Side Chains at the Interface of a Nanobody and a Phage-like Protein

The starting design is a nanobody of 124 residues that rests two of its loops, CDR2 and CDR3, against a mostly helical patch of a phage-like protein. Every structure and binding effect here is a prediction from assessing computer-built interfaces, not a measurement.

Target sequence, possibly a single domain: MSVSKVTICNNALSMIGGQQIASFEEDSKLAQTCRNIYDTTRLSILRSHPWSCAKKRQILSPVSTYPSFGYAHAFPLPSDYVLIISANTECYEVENRHILANAEVIHLEYVFDNDNEQTWDAMLVEAMTYKMASKLCKPVTGSDAAGQSAEAQFQFLIKQARTVNGQERPSQDVQYAESSYYWERF

Starting nanobody: QVQLQESGGGLVQAGGSLRLSCAASEHIPSINAVGWFRQAPGKEREFVAAIRVSYGFAYYADSVKGRFTISRDNAKRTQYLQMSSLKPEDTAVYYCAAQKKPGFPTNEEYYDYWGQGTQVTVSS

Predicted starting complex, target first:
């Protein structure tokens, strides 16, 4: 059994005592509820930690018409950008989906929106499943109890990931990680 | 009737190691997680370790983290608990369990199949 959108949703639904879906795209209220929250949930989790299974590198070149002052150059962030892991300079700002810096090029290491669940590591799958269970619980069952348990497990997993991984390194990307948690809440 | 059977229990000195095994009598389709629980005399049964069958994510109780390792051989349908640095407080009957319907791996109420238990005794 491989990891997919439907298996993640069905495992989440089972944890909260909900019914199952036959496919992610089926014409049902339950599947629509899953679809309505799935992508934003994935993005929120990807913003929360520098996941190695969603890590990319790219060399960025500047545009000529921005910024007006403060830095010499602006570098458009990749279209699949979620979170900066590192750059070849410590002196930069993120503004309007650009990196502002004085360097002539940016060597960017970043988290990208990996929407291929088959490439996810086990911790990301687990985190996504609990967060989906947490978010689905009230709309699907009308109750909070199993959803609160799922949320607690999610927070524990994220804390565990941060203790083991690169969130303990000094980094310029901390600002985005903290903000993304608040944007996901219903 | 599917039965789980533990083996590998016994007496060991503190600081020692044991490996517990658990096998099912026949194939259980669609198992979500497998786990180990333990019950010391006069105490309630408590969670020890669990692993998701399909992608290998493991859970550990705080009291055993770093000392115990759970694993599963899916081809043999066998789960293992490698116990190292054993302490007298690890003395208990150890039960293997399997969760068919997806649920919380640390909560025994979500496990559908249970073994008979195997005694582990750690002498000081």
């Amino acid at each position: 059994m491989s990891v997919s959108k439907v298996t993640i949703c069905n495992n989440a639904l089972s944890m909260i005592g909900g019914q199952q879906i036959a496919s992610f795209e089926e014409d049902s209220k339950l599947a629509q509820t899953c679809r309505n929250i799935y992508d934003t949930t994935r993005l929120s989790i990807l913003r929360s930690h520098p996941w190695s299974c969603a890590k990319k590198r790219q060399i960025l070149s500047p545009v000529s018409t921005y910024p007006s002052f403060g830095y010499a150059h602006a570098f458009p962030l990749p279209s699949d950008y979620v979170l900066i892991i590192s750059a070849n300079t410590e002196c930069y700002e993120v503004e309007n989906r650009h990196i502002l810096a004085n360097a002539e090029v940016i060597h960017l290491e970043y988290v990208f929106d990996n929407d291929n669940e088959q490439t996810w590591d086990a911790m990301l799958v687990e985190a996504m499943t609990y967060k989906m269970a947490s978010k689905l619980c009230k709309p699907v069952t009308g109750s909070d109890a199993a959803g609160q348990s799922a949320e607690a497990q999610f927070q524990f997993l994220i804390k565990q990931a941060r203790t083991v991984n690169g969130q303990e390194r000094p980094s310029q990307d901390v600002q985005y990680a903290e903000s993304s948690y608040y944007w996901e809440r219903f | 009737q599917v039965q789980l059977q533990e083996s590998g229990g016994g007496l060991v000195q503190a600081g020692g190691s044991l490996r517990l095994s658990c096998a099912a009598s026949e194939h259980i389709p669609s198992i979500n997680a497998v786990g180990w629980f333990r019950q010391a005399p006069g105490k309630e049964r408590e969670f020890v370790a669990a692993i998701r069958v399909s992608y290998g994510f493991a859970y550990y109780a705080d009291s055993v983290k770093g000392r115990f390792t759970i694993s599963r051989d899916n081809a043999k349908r066998t789960q293992y608990l490698q116990m190292s640095s054993l302490k007298p407080e690890d003395t208990a009957v150890y039960y293997c369990a399997a969760q068919k319907k997806p649920g919380f791996p640390t909560n025994e109420e979500y496990y559908d199949y249970w073994g008979q238990g195997t005694q582990v005794t750690v002498s000081s």

Numbering is sequential along each chain and follows no antibody scheme. In CDR2, Arg52 forms a salt bridge with target Glu126 and a hydrogen bond with target Tyr130. The binder's Tyr55 also hydrogen bonds to Glu126, its Tyr59 bonds to both, and its Phe57 lies against target Ala122, Met123, Glu126 and Leu157. In CDR3, Pro102 meets target Asn11 and Ser14, while Phe104 sits among target Met15, Tyr130, Ser149, Ala150 and Gln153. Each variant mutates the running best, initially this design.

We begin with leucine in place of Arg52, the partner of target Glu126, and phenylalanine in place of Gly103, which grazes target Met15. Versus the running best, this variant is predicted to be a far weaker binder. No reliable pose emerges. Losing the salt bridge and crowding a glycine site are both plausible causes.

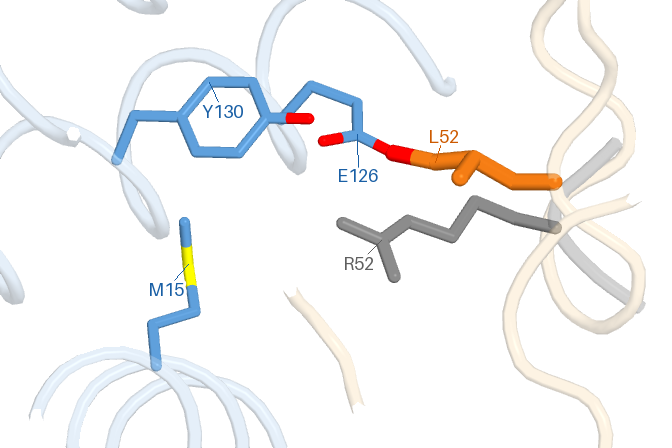
Leucine (orange, new) in place of Arg52 (gray, old), with target Met15, Glu126 and Tyr130 in blue. Throughout, dashed lines are the polar contacts of just the one model drawn; the text follows the consensus of the predictions, so the two can differ.

The next variant has threonine in place of Ser54 in CDR2 and leucine in place of Pro105 in CDR3, where the old residues just brush target Met1 and Tyr130, respectively. Once these are introduced, the nanobody is predicted to bind more tightly, and it becomes the running best. Thr54 rests against Met1, while Leu105 only skims target Glu126 and Tyr130. The binder's Tyr55 gains target Val3, and its Tyr59 trades its hydrogen bonds for packing on target Phe156 and Gln160. Added nonpolar contact may explain the gain, but neither mutation can be credited alone.

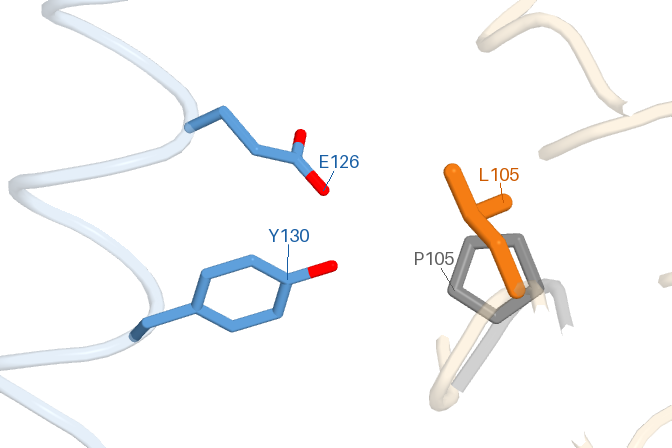
Leucine in place of Pro105, with target Glu126 and Tyr130.

Now consider tyrosine in place of Arg52, which still pairs with target Glu126. With tyrosine introduced, predicted affinity falls sharply, and the model finds no dependable pose. Both uncharged replacements come with this result, suggesting that the acidic Glu126 needs a positive partner here.

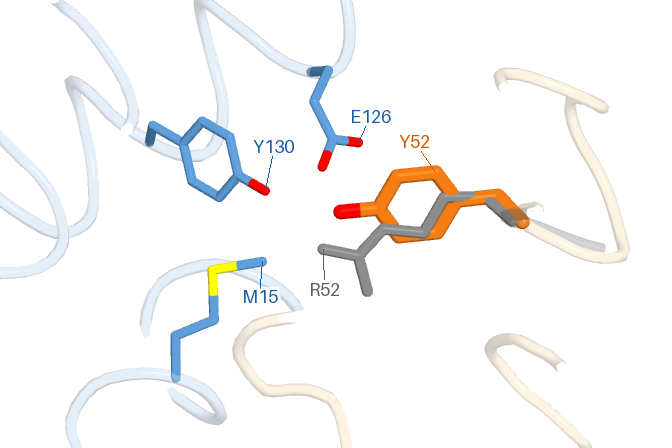
Tyrosine in place of Arg52, laid onto the earlier pose, with target Met15, Glu126 and Tyr130.

Next comes serine in place of Gly56, a CDR2 residue in glancing contact with target Ala122. Versus the running best, this is expected to be the weaker binder. Serine touches Ala122 just as lightly, so contacts do not explain the loss. The loop may need a backbone shape that glycine adopts more easily.

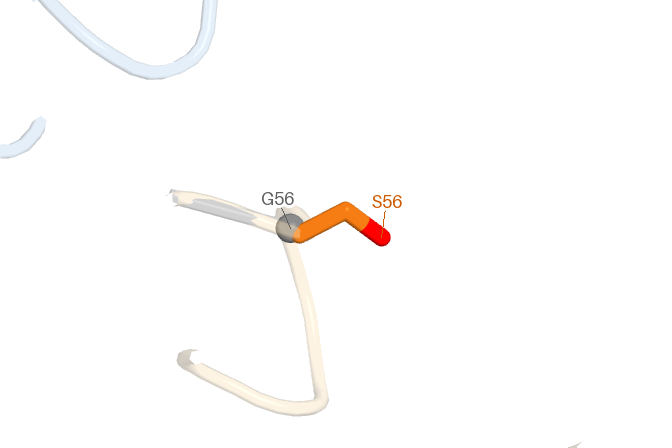
Serine in place of Gly56, with no target residue close enough to draw.

Take phenylalanine in place of Tyr55, which lies against target Val3, Ala122, Val125 and Glu126 and hydrogen bonds to the last. Once phenylalanine is introduced, the nanobody is expected to bind much more weakly, with no trustworthy pose. Only a hydroxyl has been removed, so its bond to Glu126 is probably important.

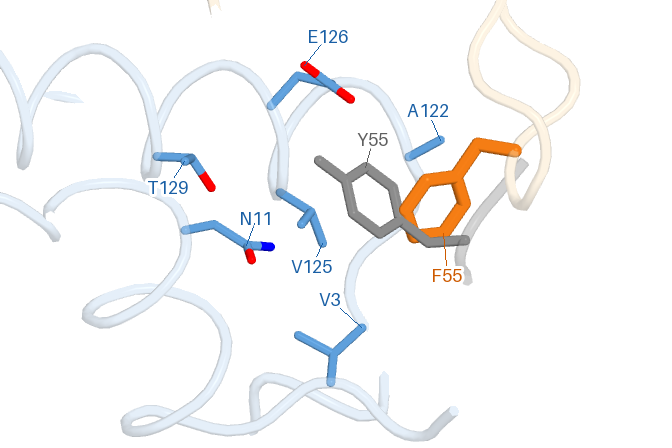
Phenylalanine in place of Tyr55, with target residues including Val3, Ala122, Val125 and Glu126.

Another variant has histidine in place of that same Tyr55 and tryptophan in place of Tyr59, which leans on target Phe156 and Gln160. With these introduced, computed affinity drops steeply. The pose shifts, and Trp59 spreads over target Tyr130, Gln153, Phe156 and Leu157. His55 still bonds to target Glu126 but packs only against Ala122. The hydrogen bond may be insufficient without tyrosine's broader packing, though the bulky tryptophan could also be responsible.

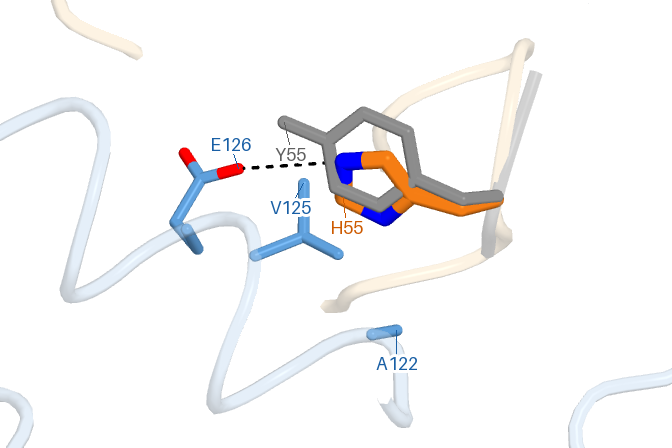
Histidine in place of Tyr55, with the old binder laid onto the new pose, beside target Ala122, Val125 and Glu126.

Now CDR2 receives methionine in place of Gly56, tryptophan in place of Phe57 and leucine in place of Tyr59. The old residues respectively graze target Ala122, cover the patch around Met123 and Leu157, and meet Phe156 and Gln160. Versus the running best, this variant is predicted to be the weaker binder. Trp57 and Leu59 keep the same partners, while Met56 has no lasting contact. Despite new hydrogen bonds to target Gln153 and Gln160, the binder's Arg52 and Tyr55 lose some packing. A need for glycine at 56 would fit, but is not isolated here.

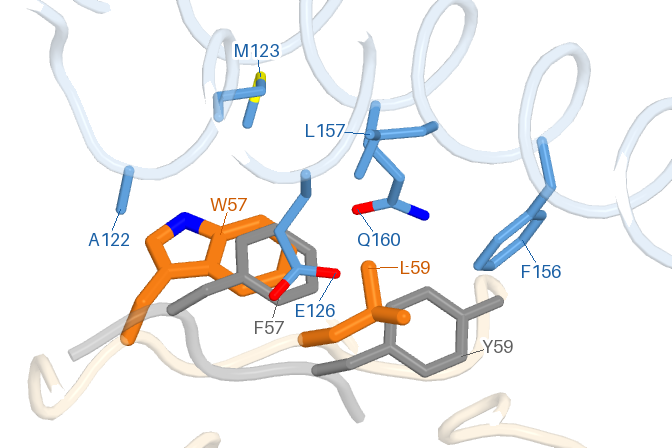
Tryptophan in place of Phe57 and leucine in place of Tyr59, with target residues including Met123, Glu126, Phe156 and Leu157.

Next we have isoleucine in place of Tyr55, glutamine in place of Tyr59 and arginine in place of Gly103, whose partners include target Glu126, Phe156 and Met15, respectively. Once these are introduced, predicted binding becomes far weaker. In a different pose, Ile55 lands on target Tyr130, Gln153 and Leu157, Arg103 meets target Ser14, and Gln59 makes no consistent contact. Losing Tyr55 is a likely contributor, since isoleucine cannot supply its hydrogen bond.

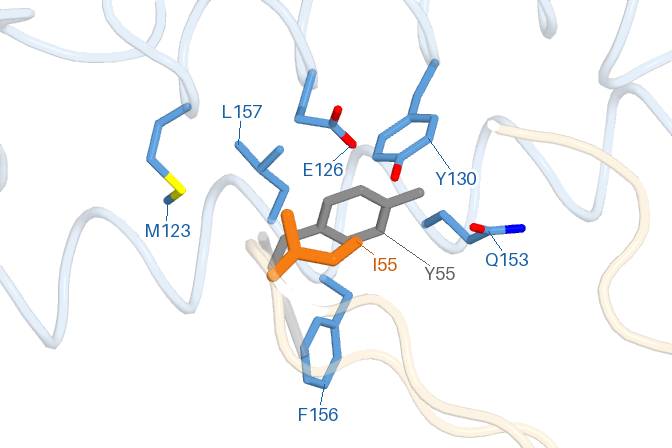
Isoleucine in place of Tyr55, with the old binder laid onto the new pose, near target Tyr130, Gln153 and Leu157.

In CDR3, consider glycine in place of Pro102, which rests on target Asn11 and Ser14 and bonds to Ser14 through its backbone. With glycine introduced, modelled affinity holds about steady, and the running best stays. The pose shifts and Gly102 scarcely reaches either residue. The binder's Lys101 takes over the backbone bond and its Thr54 engages target Met1 and Ser2, perhaps compensating.

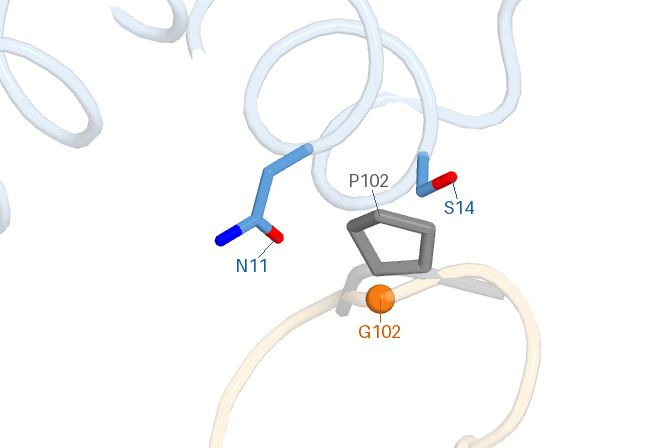
Glycine in place of Pro102, with the old binder laid onto the new pose, beside target Asn11 and Ser14.

The following variant has phenylalanine in place of Pro102, at the same spot beside target Asn11 and Ser14. Versus the running best, it is expected to be the stronger binder, and it is carried forward. Phe102 keeps the backbone bond to Ser14 and packs against target Asn11, Met15 and Thr129. The ring appears to cover surface beyond the reach of proline or glycine.

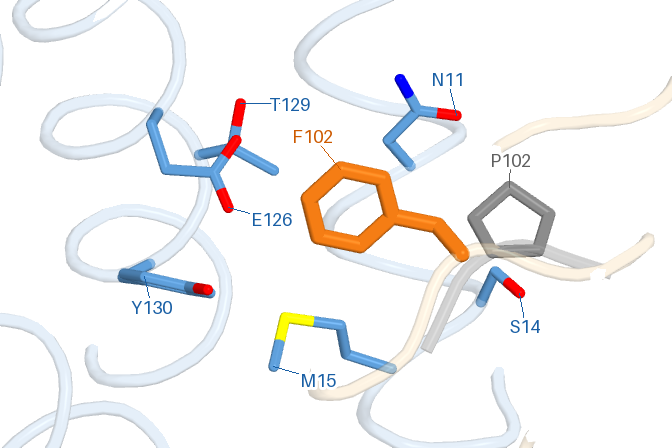
Phenylalanine in place of Pro102, with target residues including Asn11, Ser14, Met15 and Thr129.

Now take arginine in place of Tyr59, phenylalanine in place of Thr106 and glycine in place of Tyr110. Tyr59 lies on target Phe156 and Gln160, while the two CDR3 residues have no stable contact. Once these are introduced, the nanobody is predicted to bind more tightly and becomes the running best. Arg59 lies along Phe156 and hydrogen bonds to target Gln153, Phe106 packs against Gln153, and Gly110 remains unengaged. The new contacts with Gln153 may account for the gain, though their shares are unknown.

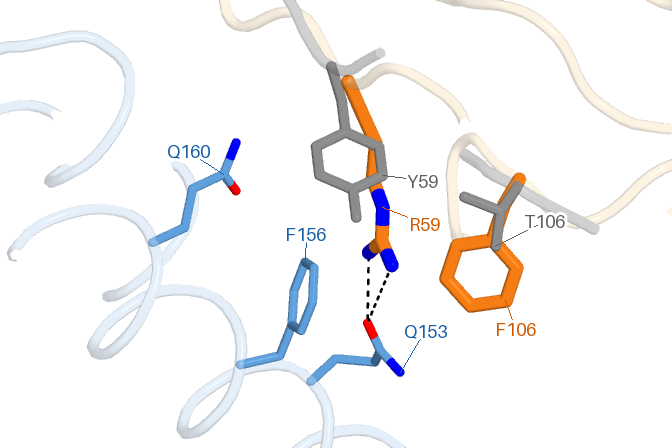
Arginine in place of Tyr59 and phenylalanine in place of Thr106, with target Gln153, Phe156 and Gln160.

Next come threonine in place of Asn32, a CDR1 residue that brushes target Asn11, and aspartate in place of Phe104, which nestles among target Met15, Tyr130, Ser149, Ala150 and Gln153. With these introduced, predicted affinity falls. Thr32 has no regular contact, Asp104 only grazes Gln153, and the binder's Arg59 loses its hydrogen bond. A short, charged side chain probably suits this partly nonpolar site poorly.

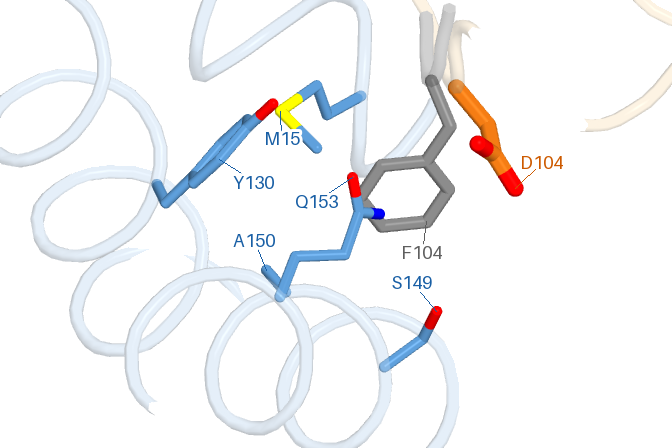
Aspartate in place of Phe104, with target Met15, Tyr130, Ser149, Ala150 and Gln153.

Consider threonine in place of Arg59, the partner of target Gln153 and Phe156. Versus the running best, this is modelled as the weaker binder. Thr59 hardly reaches target Phe156 and Gln160, and as the pose shifts, the binder loses packing on target Ser2, Val3 and Ser14. Arginine's length likely lets it pack and hydrogen bond at once.

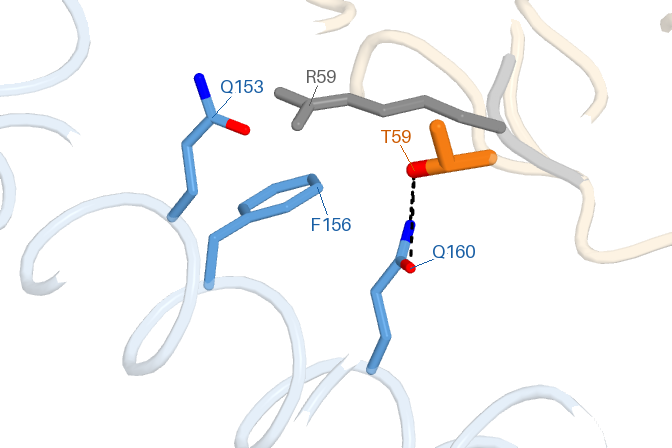
Threonine in place of Arg59, with target Gln153, Phe156 and Gln160.

Another variant has isoleucine in place of Thr54, valine in place of Phe57 and isoleucine in place of Phe104. The old residues touch target Ser2, the Met123 patch and the site between Met15 and Gln153, respectively. Once these are introduced, binding is expected to be far weaker, and no convincing pose is found. Removing two aromatic rings may cost too much packing, but the blame cannot be divided.

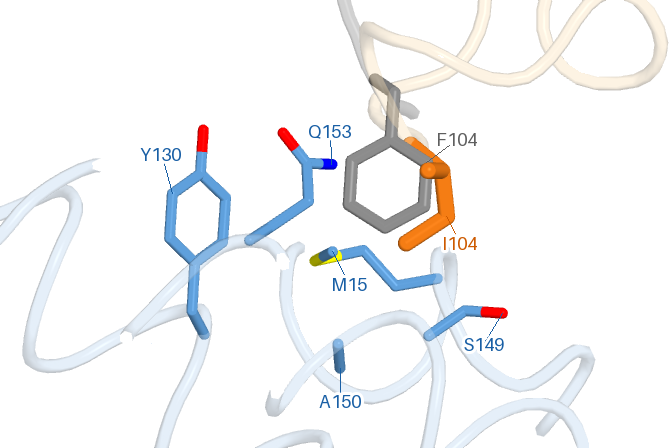
Isoleucine in place of Phe104, with target Met15, Tyr130, Ser149, Ala150 and Gln153.

Now take serine in place of Phe104, the ring lying against target Met15, Tyr130 and their neighbours. With serine introduced, computed affinity falls a long way, and the pose becomes uncertain. A small polar side chain presumably leaves the site unfilled.

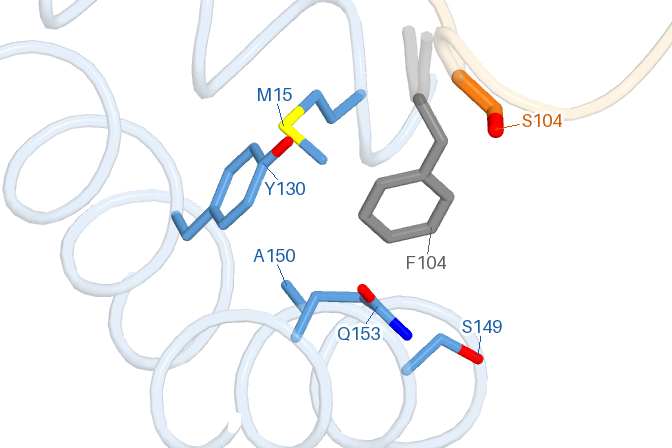
Serine in place of Phe104, laid onto the earlier pose, with target residues including Met15, Tyr130 and Gln153.

At the same site, consider leucine in place of Phe104. Versus the running best, this is predicted to be about as good a binder, and phenylalanine is retained. Leu104 keeps target Met15, Tyr130 and Gln153 while giving up Ser149 and Ala150. Nonpolar bulk thus seems to matter more here than aromaticity.

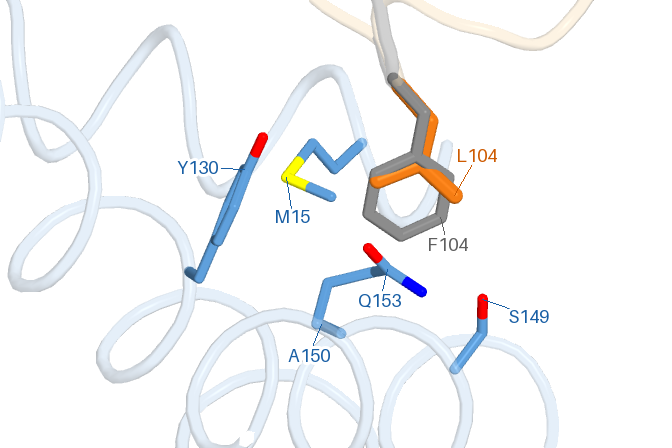
Leucine in place of Phe104, with target Met15, Tyr130, Ser149, Ala150 and Gln153.

The best design overall carries Thr54, Arg59, Phe102, Leu105, Phe106 and Gly110. It is predicted to bind far better than the start, with a confidently modelled interface.

Final nanobody: QVQLQESGGGLVQAGGSLRLSCAASEHIPSINAVGWFRQAPGKEREFVAAIRVTYGFARYADSVKGRFTISRDNAKRTQYLQMSSLKPEDTAVYYCAAQKKFGFLFNEEGYDYWGQGTQVTVSS

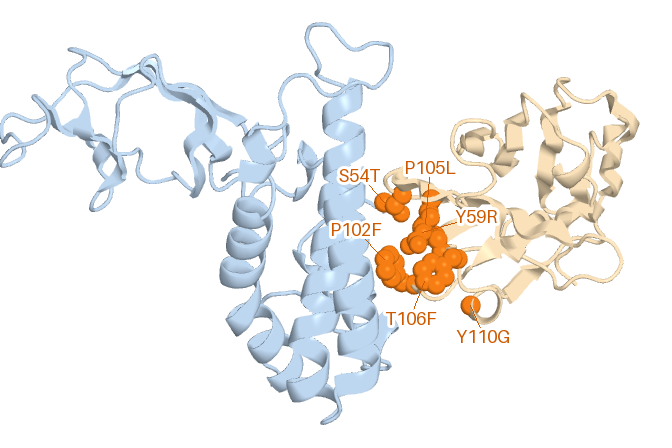
The final complex, with the target pale blue, the binder pale orange and side chains that differ from the start as orange spheres.

The predictions favor a binder that meets target Glu126 with both a positive charge, from Arg52, and a hydroxyl on a well-packed ring, from Tyr55. Beside these they favor glycine at 56 and, less certainly, an aromatic residue at 57 over target Met123 and Leu157. In CDR3 they favor phenylalanine at 102, reaching target Met15 and Thr129, and phenylalanine or leucine at 104, against target Met15 and Tyr130. Target Gln153 and Phe156 suit a long hydrogen bond donor at 59, while Thr54 and Phe106 add contacts whose separate worth is untested. The predictions argue against removing either partner of Glu126, adding a side chain at 56, shortening Arg59, or putting a small polar or acidic residue at 104.